The target was a bacterial GIY-YIG domain-containing protein: MHYLYIIYSTRLDRYYIGACKDILQRLRRHNSQHRGFTGKADDWHLVYHEAITSKTAAMAREREIKSWKSRRMVENLIAGT

The starting antibody Fv, numbered sequentially along each chain, was: VH: EVQLVQSGAEVKKPGASVKVSCKASGYTFTDYPIHWVRQAPGQGLEWIGGIIFFLGRAIYRRKFQGRVTMTADTSTSTVYMELSSLRSEDTAVYYCAREDNQKFDYWGQGTLVTVSS VL: DVQVTQSPSSLSASVGDRVTITCRSSQSIPDPIALLLNSWYLHKPGKAPQLLIYEISNRASGVPDRFSGSGSGTDFTLTISSLQPEDFATYYCMQPLKLRFTFGQGTKVEIK

Structure prediction before any mutation:
């Protein structure tokens, strides 16, 4: 099982979109590392996920959502609207 | 100390509206969503909806969509739930609750709303 | 919407008894992350509900160790290893999914 996930940092007021096999392990890495985009904060928490059976499909979903370049559309997805 | 303090009991007639307040203290108000949960006599707990501050919007249970409005006043650290077109089955104790990572860790004392002719 | 069913609806027990309450979450698509977020609450008439267990098996602050939670798949269990007088209450499981929350119907634990 693979996942598309979205995490949020209150301190940064930022979303991050990723894909992985183990969300909890990945979330711990995001909160412990100080390199790259998510390394700027340690308060990331899960706000959205989709279970996807294929790694390829999960990565495609991640790219689709990133391609929107729209915070409002990301928030609509999280809220289910 | 985290506290949620709710407004007092209300008695309403069918067709009216009620607005219940919940004042939060002891933490950074906008860091945590606040939800409303009710219990009708002889029934279980029922989630109504919540204000999700990081989204800047409220999310409602479908059953209440169109009858409930949840708002917040950040200057007073207070949330409000307004339920309209009241019916007798809306008689319940209404609780506000703070959400921390998809669990309800602190609760208000409850507000009894009675809807009767 | 997620459906959450508790069993039993009520039970009678004596102080010192081991009590087990079960909860089943119906989800149309398997979602092991949402299922890990299952939580349990204690509720007495005239009082606010109280968080007991979160993320299946973690005790909330101040909750005695006689309370334990477990789960596998869509099935979750709250266990009270030795029932105390203050434990006579109604117990609810709750399942979050996509910013929405569903409580089970409750299990009333009564003195025998």
């Amino acid at each position: 099982m693979h996942y598309l996930y979205i995490i949020y940092s209150t301190r940064l007021d930022r979303y991050y979109i990723g894909a992985c096999k183990d969300i909890l392990q990945r979330l711990r890495r995001h909160n412990s590392q100080h390199r790259g985009f998510t390394g700027k904060a340690d308060d990331w928490h899960l706000v959205y996920h989709e279970a996807i059976t294929s790694k390829t499909a999960a990565m495609a979903r991640e790219r689709e959502i990133k391609s929107w370049k729209s915070r409002r559309m990301v928030e609509n997805l999280i809220a289910g609207t | 100390e985290v506290q949620l303090v709710q407004s007092g009991a209300e008695v309403k007639k069918p067709g009216a509206s009620v607005k219940v307040s919940c004042k939060a203290s002891g933490y950074t108000f906008t860091d945590y969503p606040i939800h409303w949960v009710r219990q009708a006599p002889g029934q279980g707990l029922e989630w109504i909806g919540g204000i999700i501050f990081f989204l800047g919007r409220a999310i409602y249970r479908r059953k209440f969509q169109g009858r409930v409005t949840m708002t917040a006043d950040t200057s007073t650290s207070t949330v409000y739930m307004e339920l309209s077109s009241l019916r007798s089955e809306d008689t319940a104790v209404y609780y506000c609750a703070r959400e921390d990572n998809q669990k309800f860790d602190y609760w208000g004392q409850g507000t009894l709303v009675t809807v009767s002719s | 919407d997620v459906q959450v069913t508790q069993s039993p609806s009520s039970l009678s027990a004596s102080v010192g008894d081991r009590v087990t309450i079960t909860c089943r979450s119906s989800q149309s698509i398997p979602d092991p992350i949402a299922l890990l977020l299952n939580s349990w609450y204690l509720h007495k008439p005239g009082k606010a509900p109280q968080l007991l267990i979160y993320e299946i098996s973690n005790r909330a602050s101040g909750v005695p160790d006689r309370f334990s939670g477990s789960g596998s798949g869509t099935d979750f269990t709250l266990t009270i290893s030795s029932l105390q007088p203050e434990d006579f209450a109604t117990y609810y499981c709750m399942q979050p999914l996509k910013l929405r929350f569903t409580f089970g119907q409750g299990t009333k634990v009564e003195i025998k």

All structures and outcomes here came from a model's predictions, and none from experiment.

## Trial 1

Glutamate in place of light-chain Lys98 came out behind the parent, here the starting design, in the prediction. The lysine had hydrogen-bonded to the backbone of target His49, while glutamate held no lasting contact, perhaps because a carboxylate cannot donate a hydrogen bond.

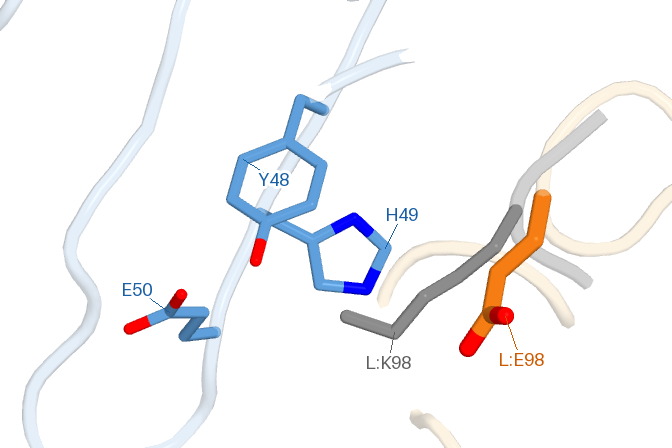
Glutamate (orange) in place of light-chain Lys98 (gray), with target Tyr48, His49 and Glu50 (blue). Only one of the repeated predictions is pictured each time, with dashes for its possible hydrogen bonds; the discussion ignores those that don't recur across predictions.

## Trial 2

Asparagine in place of light-chain Pro30, with phenylalanine in place of light-chain Ile33, was strongly favored by the calculation and became the parent. Isoleucine had rested against target Tyr3, Ile23 and His49. Phenylalanine kept those, reached target Leu24 and Leu46, and added a backbone hydrogen bond to Tyr3.

Asparagine only grazed target Met1 and Ala51, where proline had made no steady contact. Better filling of a largely hydrophobic patch probably mattered, though the edits were not separated.

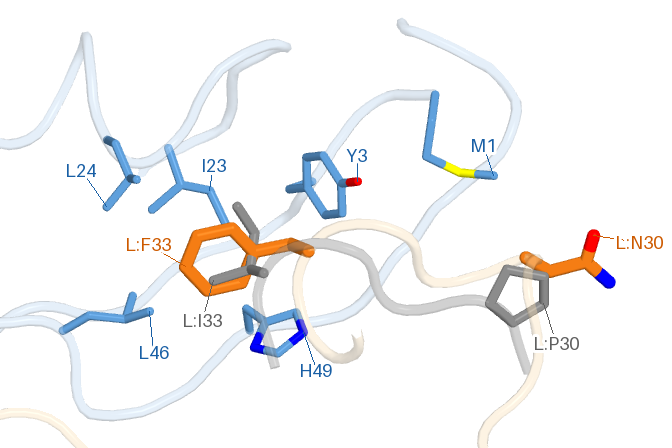
Asparagine and phenylalanine in place of light-chain Pro30 and Ile33, with target Met1, Tyr3, Ile23, Leu24, Leu46 and His49.

## Trial 3

With glutamate in place of heavy-chain Phe54, predicted binding was much weaker. The ring had lain against target Tyr8, Tyr15, Val47 and Ile78, a greasy surface that presumably suited a charge poorly. The variant could not be placed reliably, so its contacts were unknown.

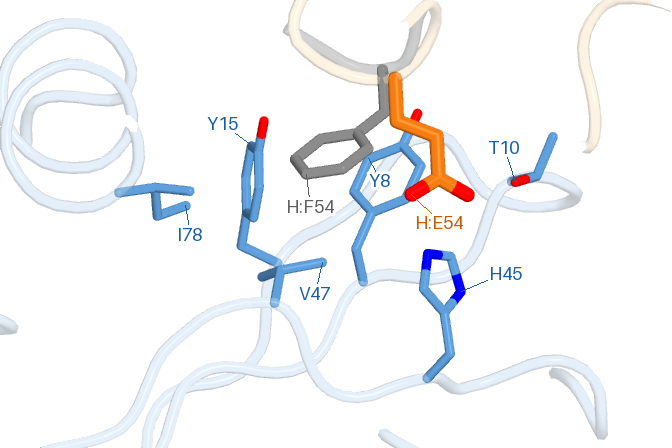
Glutamate in place of heavy-chain Phe54, overlaid on the parent's pose near target Tyr8, Tyr15, Val47 and Ile78.

## Trial 4

Asparagine in place of light-chain Lys98 came out ahead in the prediction and was carried forward. It preserved the hydrogen bond to the backbone of target His49, added one to that side chain, and packed against target Tyr48. A short amide, able to both donate and accept, seemed to fit better than lysine.

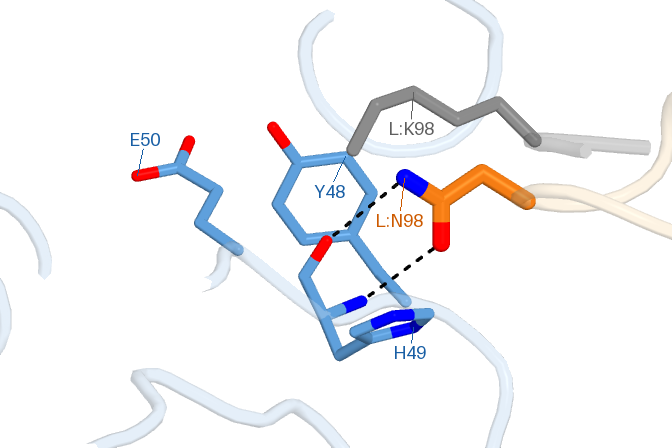
Asparagine in place of light-chain Lys98, with target Tyr48, His49 and Glu50.

## Trial 5

Asparagine in place of light-chain Asp31, plus phenylalanine in place of light-chain Asn98, was strongly disfavored by the calculation. The ring covered target Val47, Tyr48 and His49 but gave up both of position 98's hydrogen bonds, probably a poor trade. The new asparagine still bonded to target His49 but lost the aspartate's packing there and on Ala51.

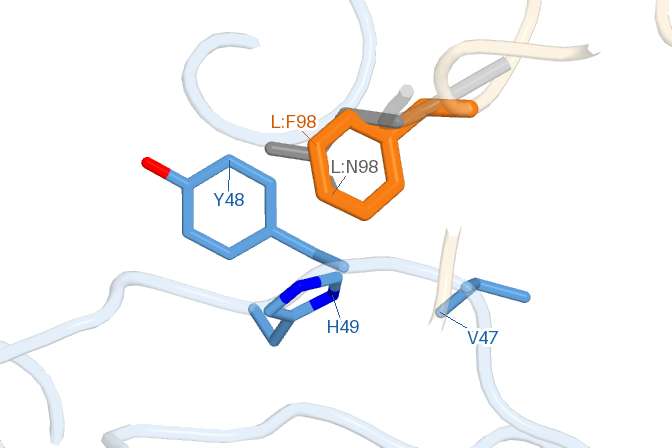
Phenylalanine in place of light-chain Asn98, with target Val47, Tyr48 and His49.

## Trial 6

Proline in place of light-chain Ile29 and threonine in place of light-chain Asn38 left predicted binding much weaker. Position 29 lost a glancing contact with target Met1, and position 38 had no steady contact either way. Light-chain Phe33 lost its backbone hydrogen bond to target Tyr3, suggesting a change in loop shape.

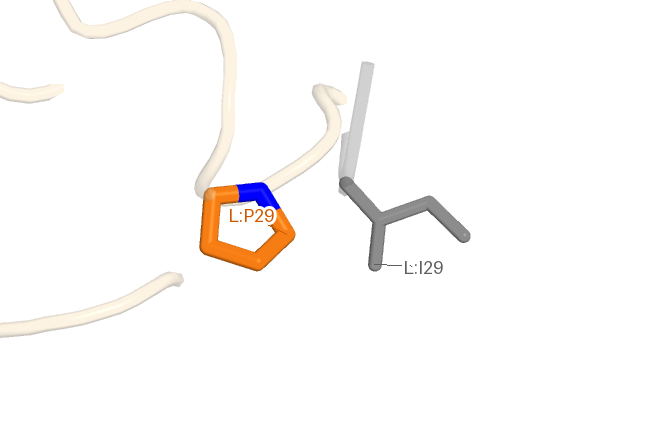
Proline in place of light-chain Ile29, with no target residue near enough to draw.

## Trial 7

Methionine in place of heavy-chain Arg57, with glutamine in place of light-chain Arg100, came out far behind in the prediction. The arginines had hydrogen-bonded to target Asn76 and the Ala79 backbone, respectively. Methionine instead leaned on target Glu75, and glutamine only brushed Ala79. Heavy-chain Phe54 and Leu55 also lost some packing, so the arginines may have steadied the surrounding interface.

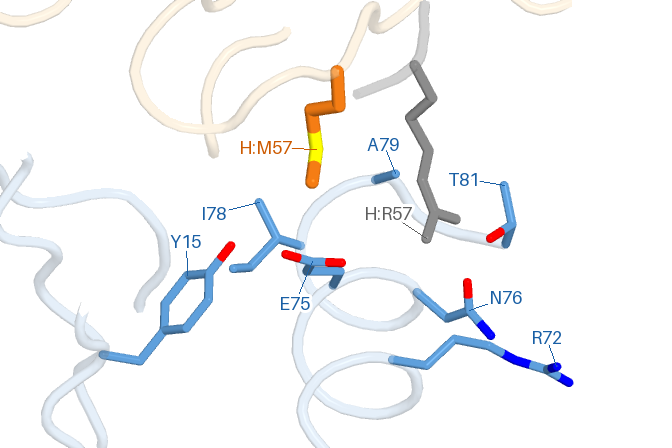
Methionine in place of heavy-chain Arg57, near target Glu75, Asn76 and Ala79.

## Trial 8

Methionine in place of light-chain Pro32 and tryptophan in place of light-chain Phe33 were heavily disfavored by the calculation. Methionine exchanged proline's packing on target Met1 for a faint touch on Tyr3. Tryptophan reached target Asp22 but lost Leu46 and the backbone bond to Tyr3, as though too bulky to sit in the same way.

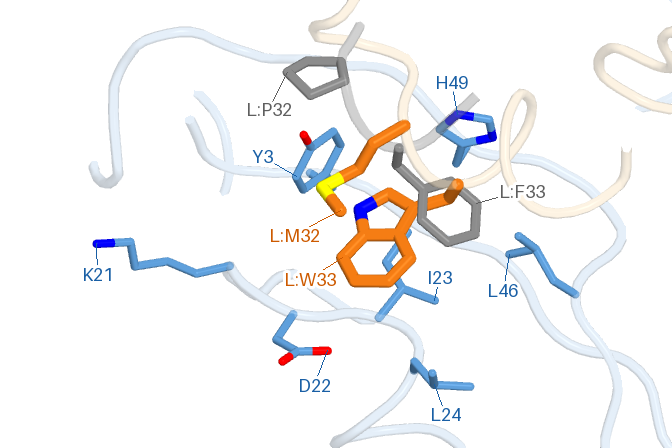
Methionine and tryptophan in place of light-chain Pro32 and Phe33, near target Tyr3, Asp22 and Leu46.

## Trial 9

Leucine in place of light-chain Phe33 came out about level in the prediction, and the parent kept phenylalanine. Leucine retained the backbone bond to target Tyr3 and all the packing except on Leu46, so an aromatic ring appeared unnecessary.

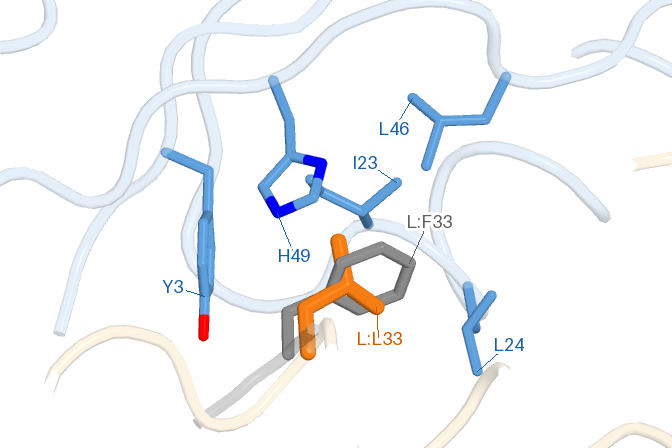
Leucine in place of light-chain Phe33, with target Tyr3, Ile23, Leu24, Leu46 and His49.

## Trial 10

With threonine in place of heavy-chain Arg57 and glycine in place of light-chain Phe33, predicted binding was weaker. Threonine lost the bond to target Asn76 and scarcely reached Ala79. Glycine, lacking a side chain, vacated the hydrophobic patch and only skimmed target Tyr3. Either loss could have contributed.

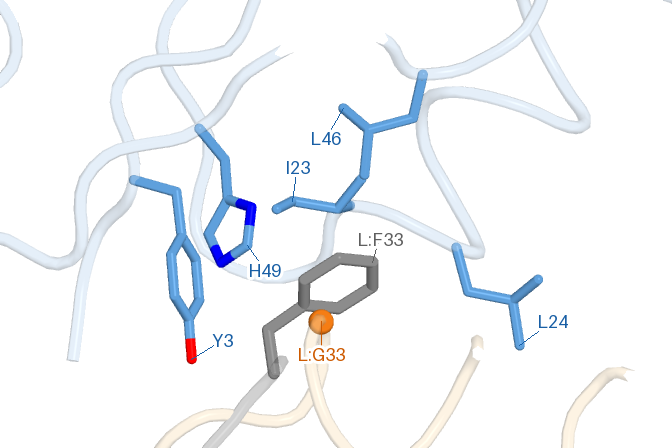
Glycine in place of light-chain Phe33, with target Tyr3, Ile23, Leu24, Leu46 and His49.

## Trial 11

Leucine in place of heavy-chain Asp31, with serine in place of light-chain Asn98, fell far behind in the prediction. Leucine firmed up a marginal contact with target Thr10, but serine lost the packing on target Tyr48 and both bonds to His49. It was probably too short to reach them.

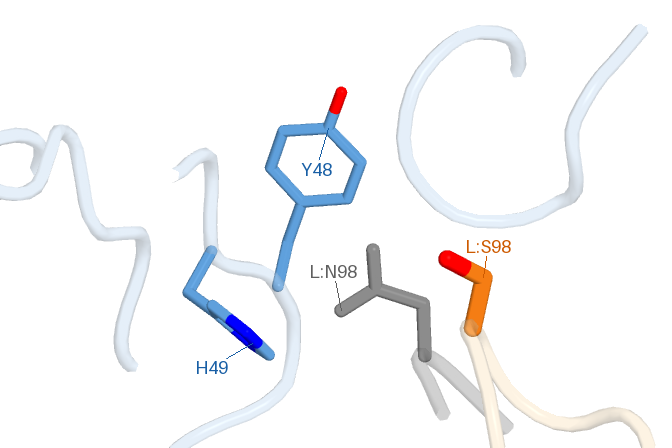
Serine in place of light-chain Asn98, with target Tyr48 and His49.

## Trial 12

Leucine in place of both heavy-chain Ile59 and light-chain Ile56 was favored by the calculation, and this variant became the parent. The heavy-chain position packed against target Ala79 before and after, while the light-chain one held no steady contact. Light-chain Asn98 even lost its bond to the target His49 side chain, so the contacts did not explain the gain.

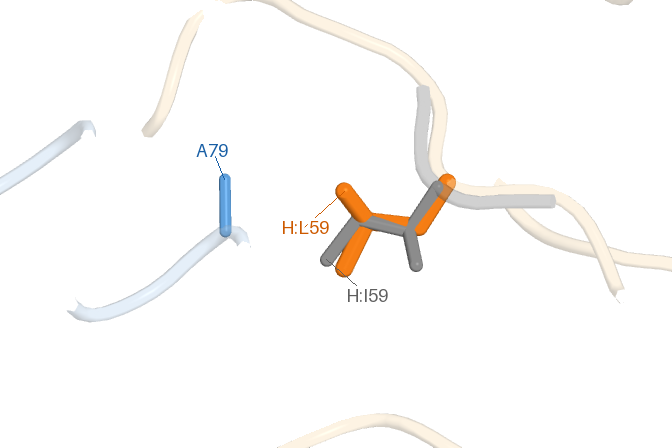
Leucine in place of heavy-chain Ile59, with target Ala79.

## Trial 13

Phenylalanine in place of heavy-chain Leu55 and glutamine in place of light-chain Leu36 gave weaker predicted binding. The ring met target Glu75, Ile78 and Ala79 just as leucine had, and glutamine pressed more closely on target Leu24. A polar amide against that nonpolar residue may have been costly, but the contacts showed no clear cause.

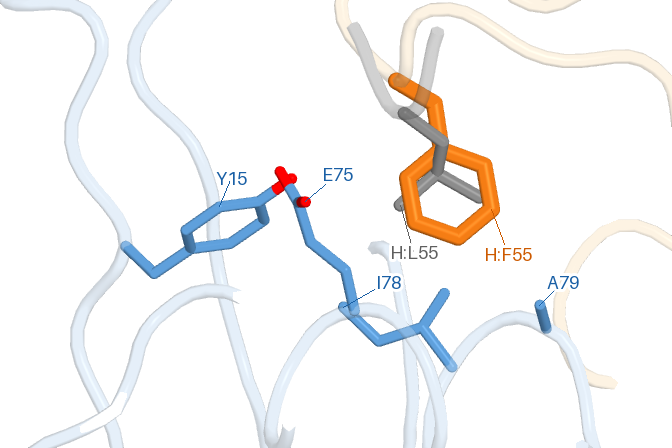
Phenylalanine in place of heavy-chain Leu55, with target Tyr15, Glu75, Ile78 and Ala79.

## Trial 14

Glutamate in place of light-chain Pro32, with serine in place of light-chain Leu97, was disfavored by the calculation. Glutamate lost proline's contact with target Met1 and only grazed Tyr3, while serine lost a faint touch on target His49. Removing the rigid proline may also have loosened the loop.

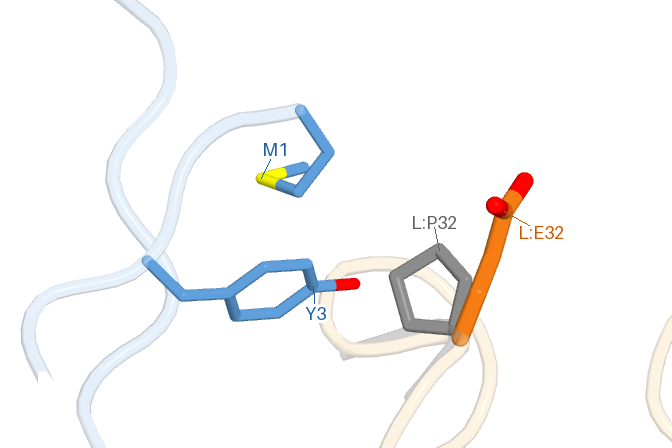
Glutamate in place of light-chain Pro32, with target Met1 and Tyr3.

## Trial 15

Serine in place of heavy-chain Asn101 left predicted binding about the same and was not kept. Asparagine had packed against target His45, which the smaller serine hardly reached, suggesting that this contact contributed little.

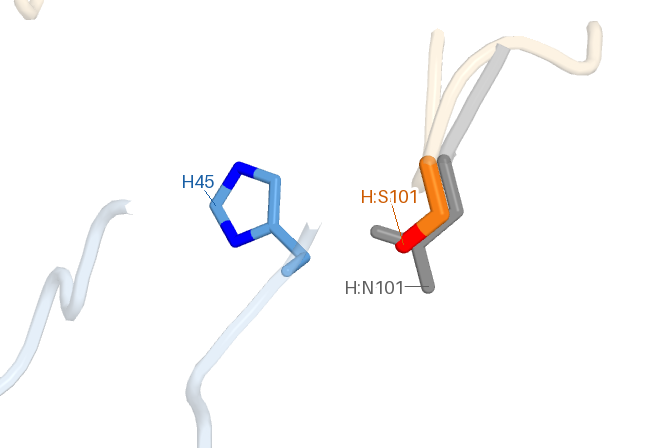
Serine in place of heavy-chain Asn101, with target His45.

## Trial 16

Valine in place of heavy-chain Phe54, with methionine in place of heavy-chain Leu59, came out far behind in the prediction. Phenylalanine had spanned target Tyr8, Tyr15 and Val47, whereas valine reached only Tyr8. Methionine kept the contact with target Ala79, though heavy-chain Leu55 lost its own. The missing ring seemed the likelier cause.

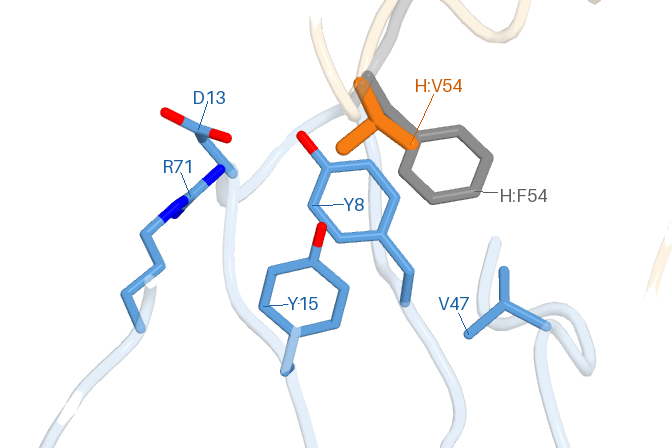
Valine in place of heavy-chain Phe54, near target Tyr8, Tyr15 and Val47.

## Trial 17

With glutamine in place of light-chain Asp31 and tyrosine in place of light-chain Pro32, predicted binding was weaker. Aspartate had bonded to target His49 and packed on it and Ala51, while proline had rested on target Met1. Neither replacement held a contact, and light-chain Phe33 lost its backbone bond to target Tyr3, perhaps because the larger residues shifted the loop.

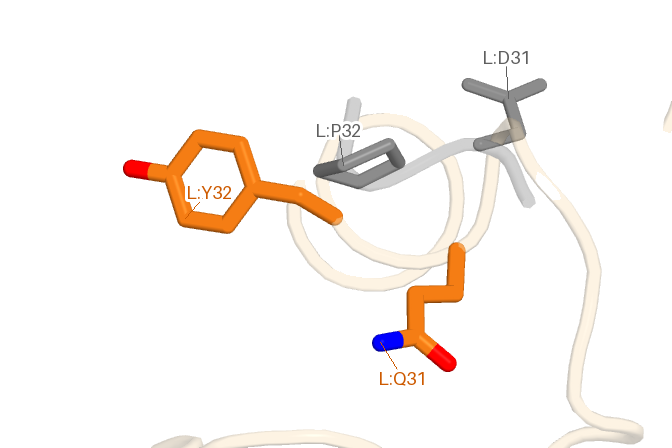
Glutamine and tyrosine in place of light-chain Asp31 and Pro32, with the parent overlaid on the new pose and no target residue near enough to draw.

## What the predictions favored

The best design came from trial 12 and finished far ahead of the start, with a confidently predicted interface. It carried heavy-chain Leu59 and light-chain Asn30, Phe33, Leu56 and Asn98.

Its sequence was: VH: EVQLVQSGAEVKKPGASVKVSCKASGYTFTDYPIHWVRQAPGQGLEWIGGIIFFLGRALYRRKFQGRVTMTADTSTSTVYMELSSLRSEDTAVYYCAREDNQKFDYWGQGTLVTVSS VL: DVQVTQSPSSLSASVGDRVTITCRSSQSINDPFALLLNSWYLHKPGKAPQLLIYELSNRASGVPDRFSGSGSGTDFTLTISSLQPEDFATYYCMQPLNLRFTFGQGTKVEIK

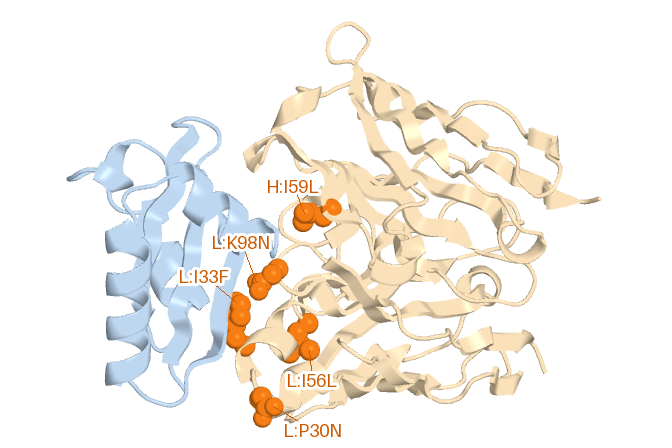
The final complex, with the target pale blue, the binder pale orange and side chains changed from the start as orange spheres.

The predictions favored covering two hydrophobic patches: phenylalanine or leucine at light-chain 33 against target Tyr3, Ile23 and Leu24, and phenylalanine at heavy-chain 54 against target Tyr8, Tyr15 and Val47. Leucines at heavy-chain 55 and 59 lined the target helix around Ala79.

They also favored well-placed hydrogen bonds, most clearly from asparagine at light-chain 98 to the target His49 backbone. Paired edits suggested keeping light-chain Asp31 for target His49, and heavy-chain Arg57 and light-chain Arg100 for target Asn76 and Ala79.

The calculation disfavored glutamate at heavy-chain 54 or light-chain 98. Less certainly, since the edits came in pairs, it argued against shrinking heavy-chain 54, using glycine or tryptophan at light-chain 33, using serine or phenylalanine at light-chain 98, and disturbing the loop at light-chain Ile29 or Pro32.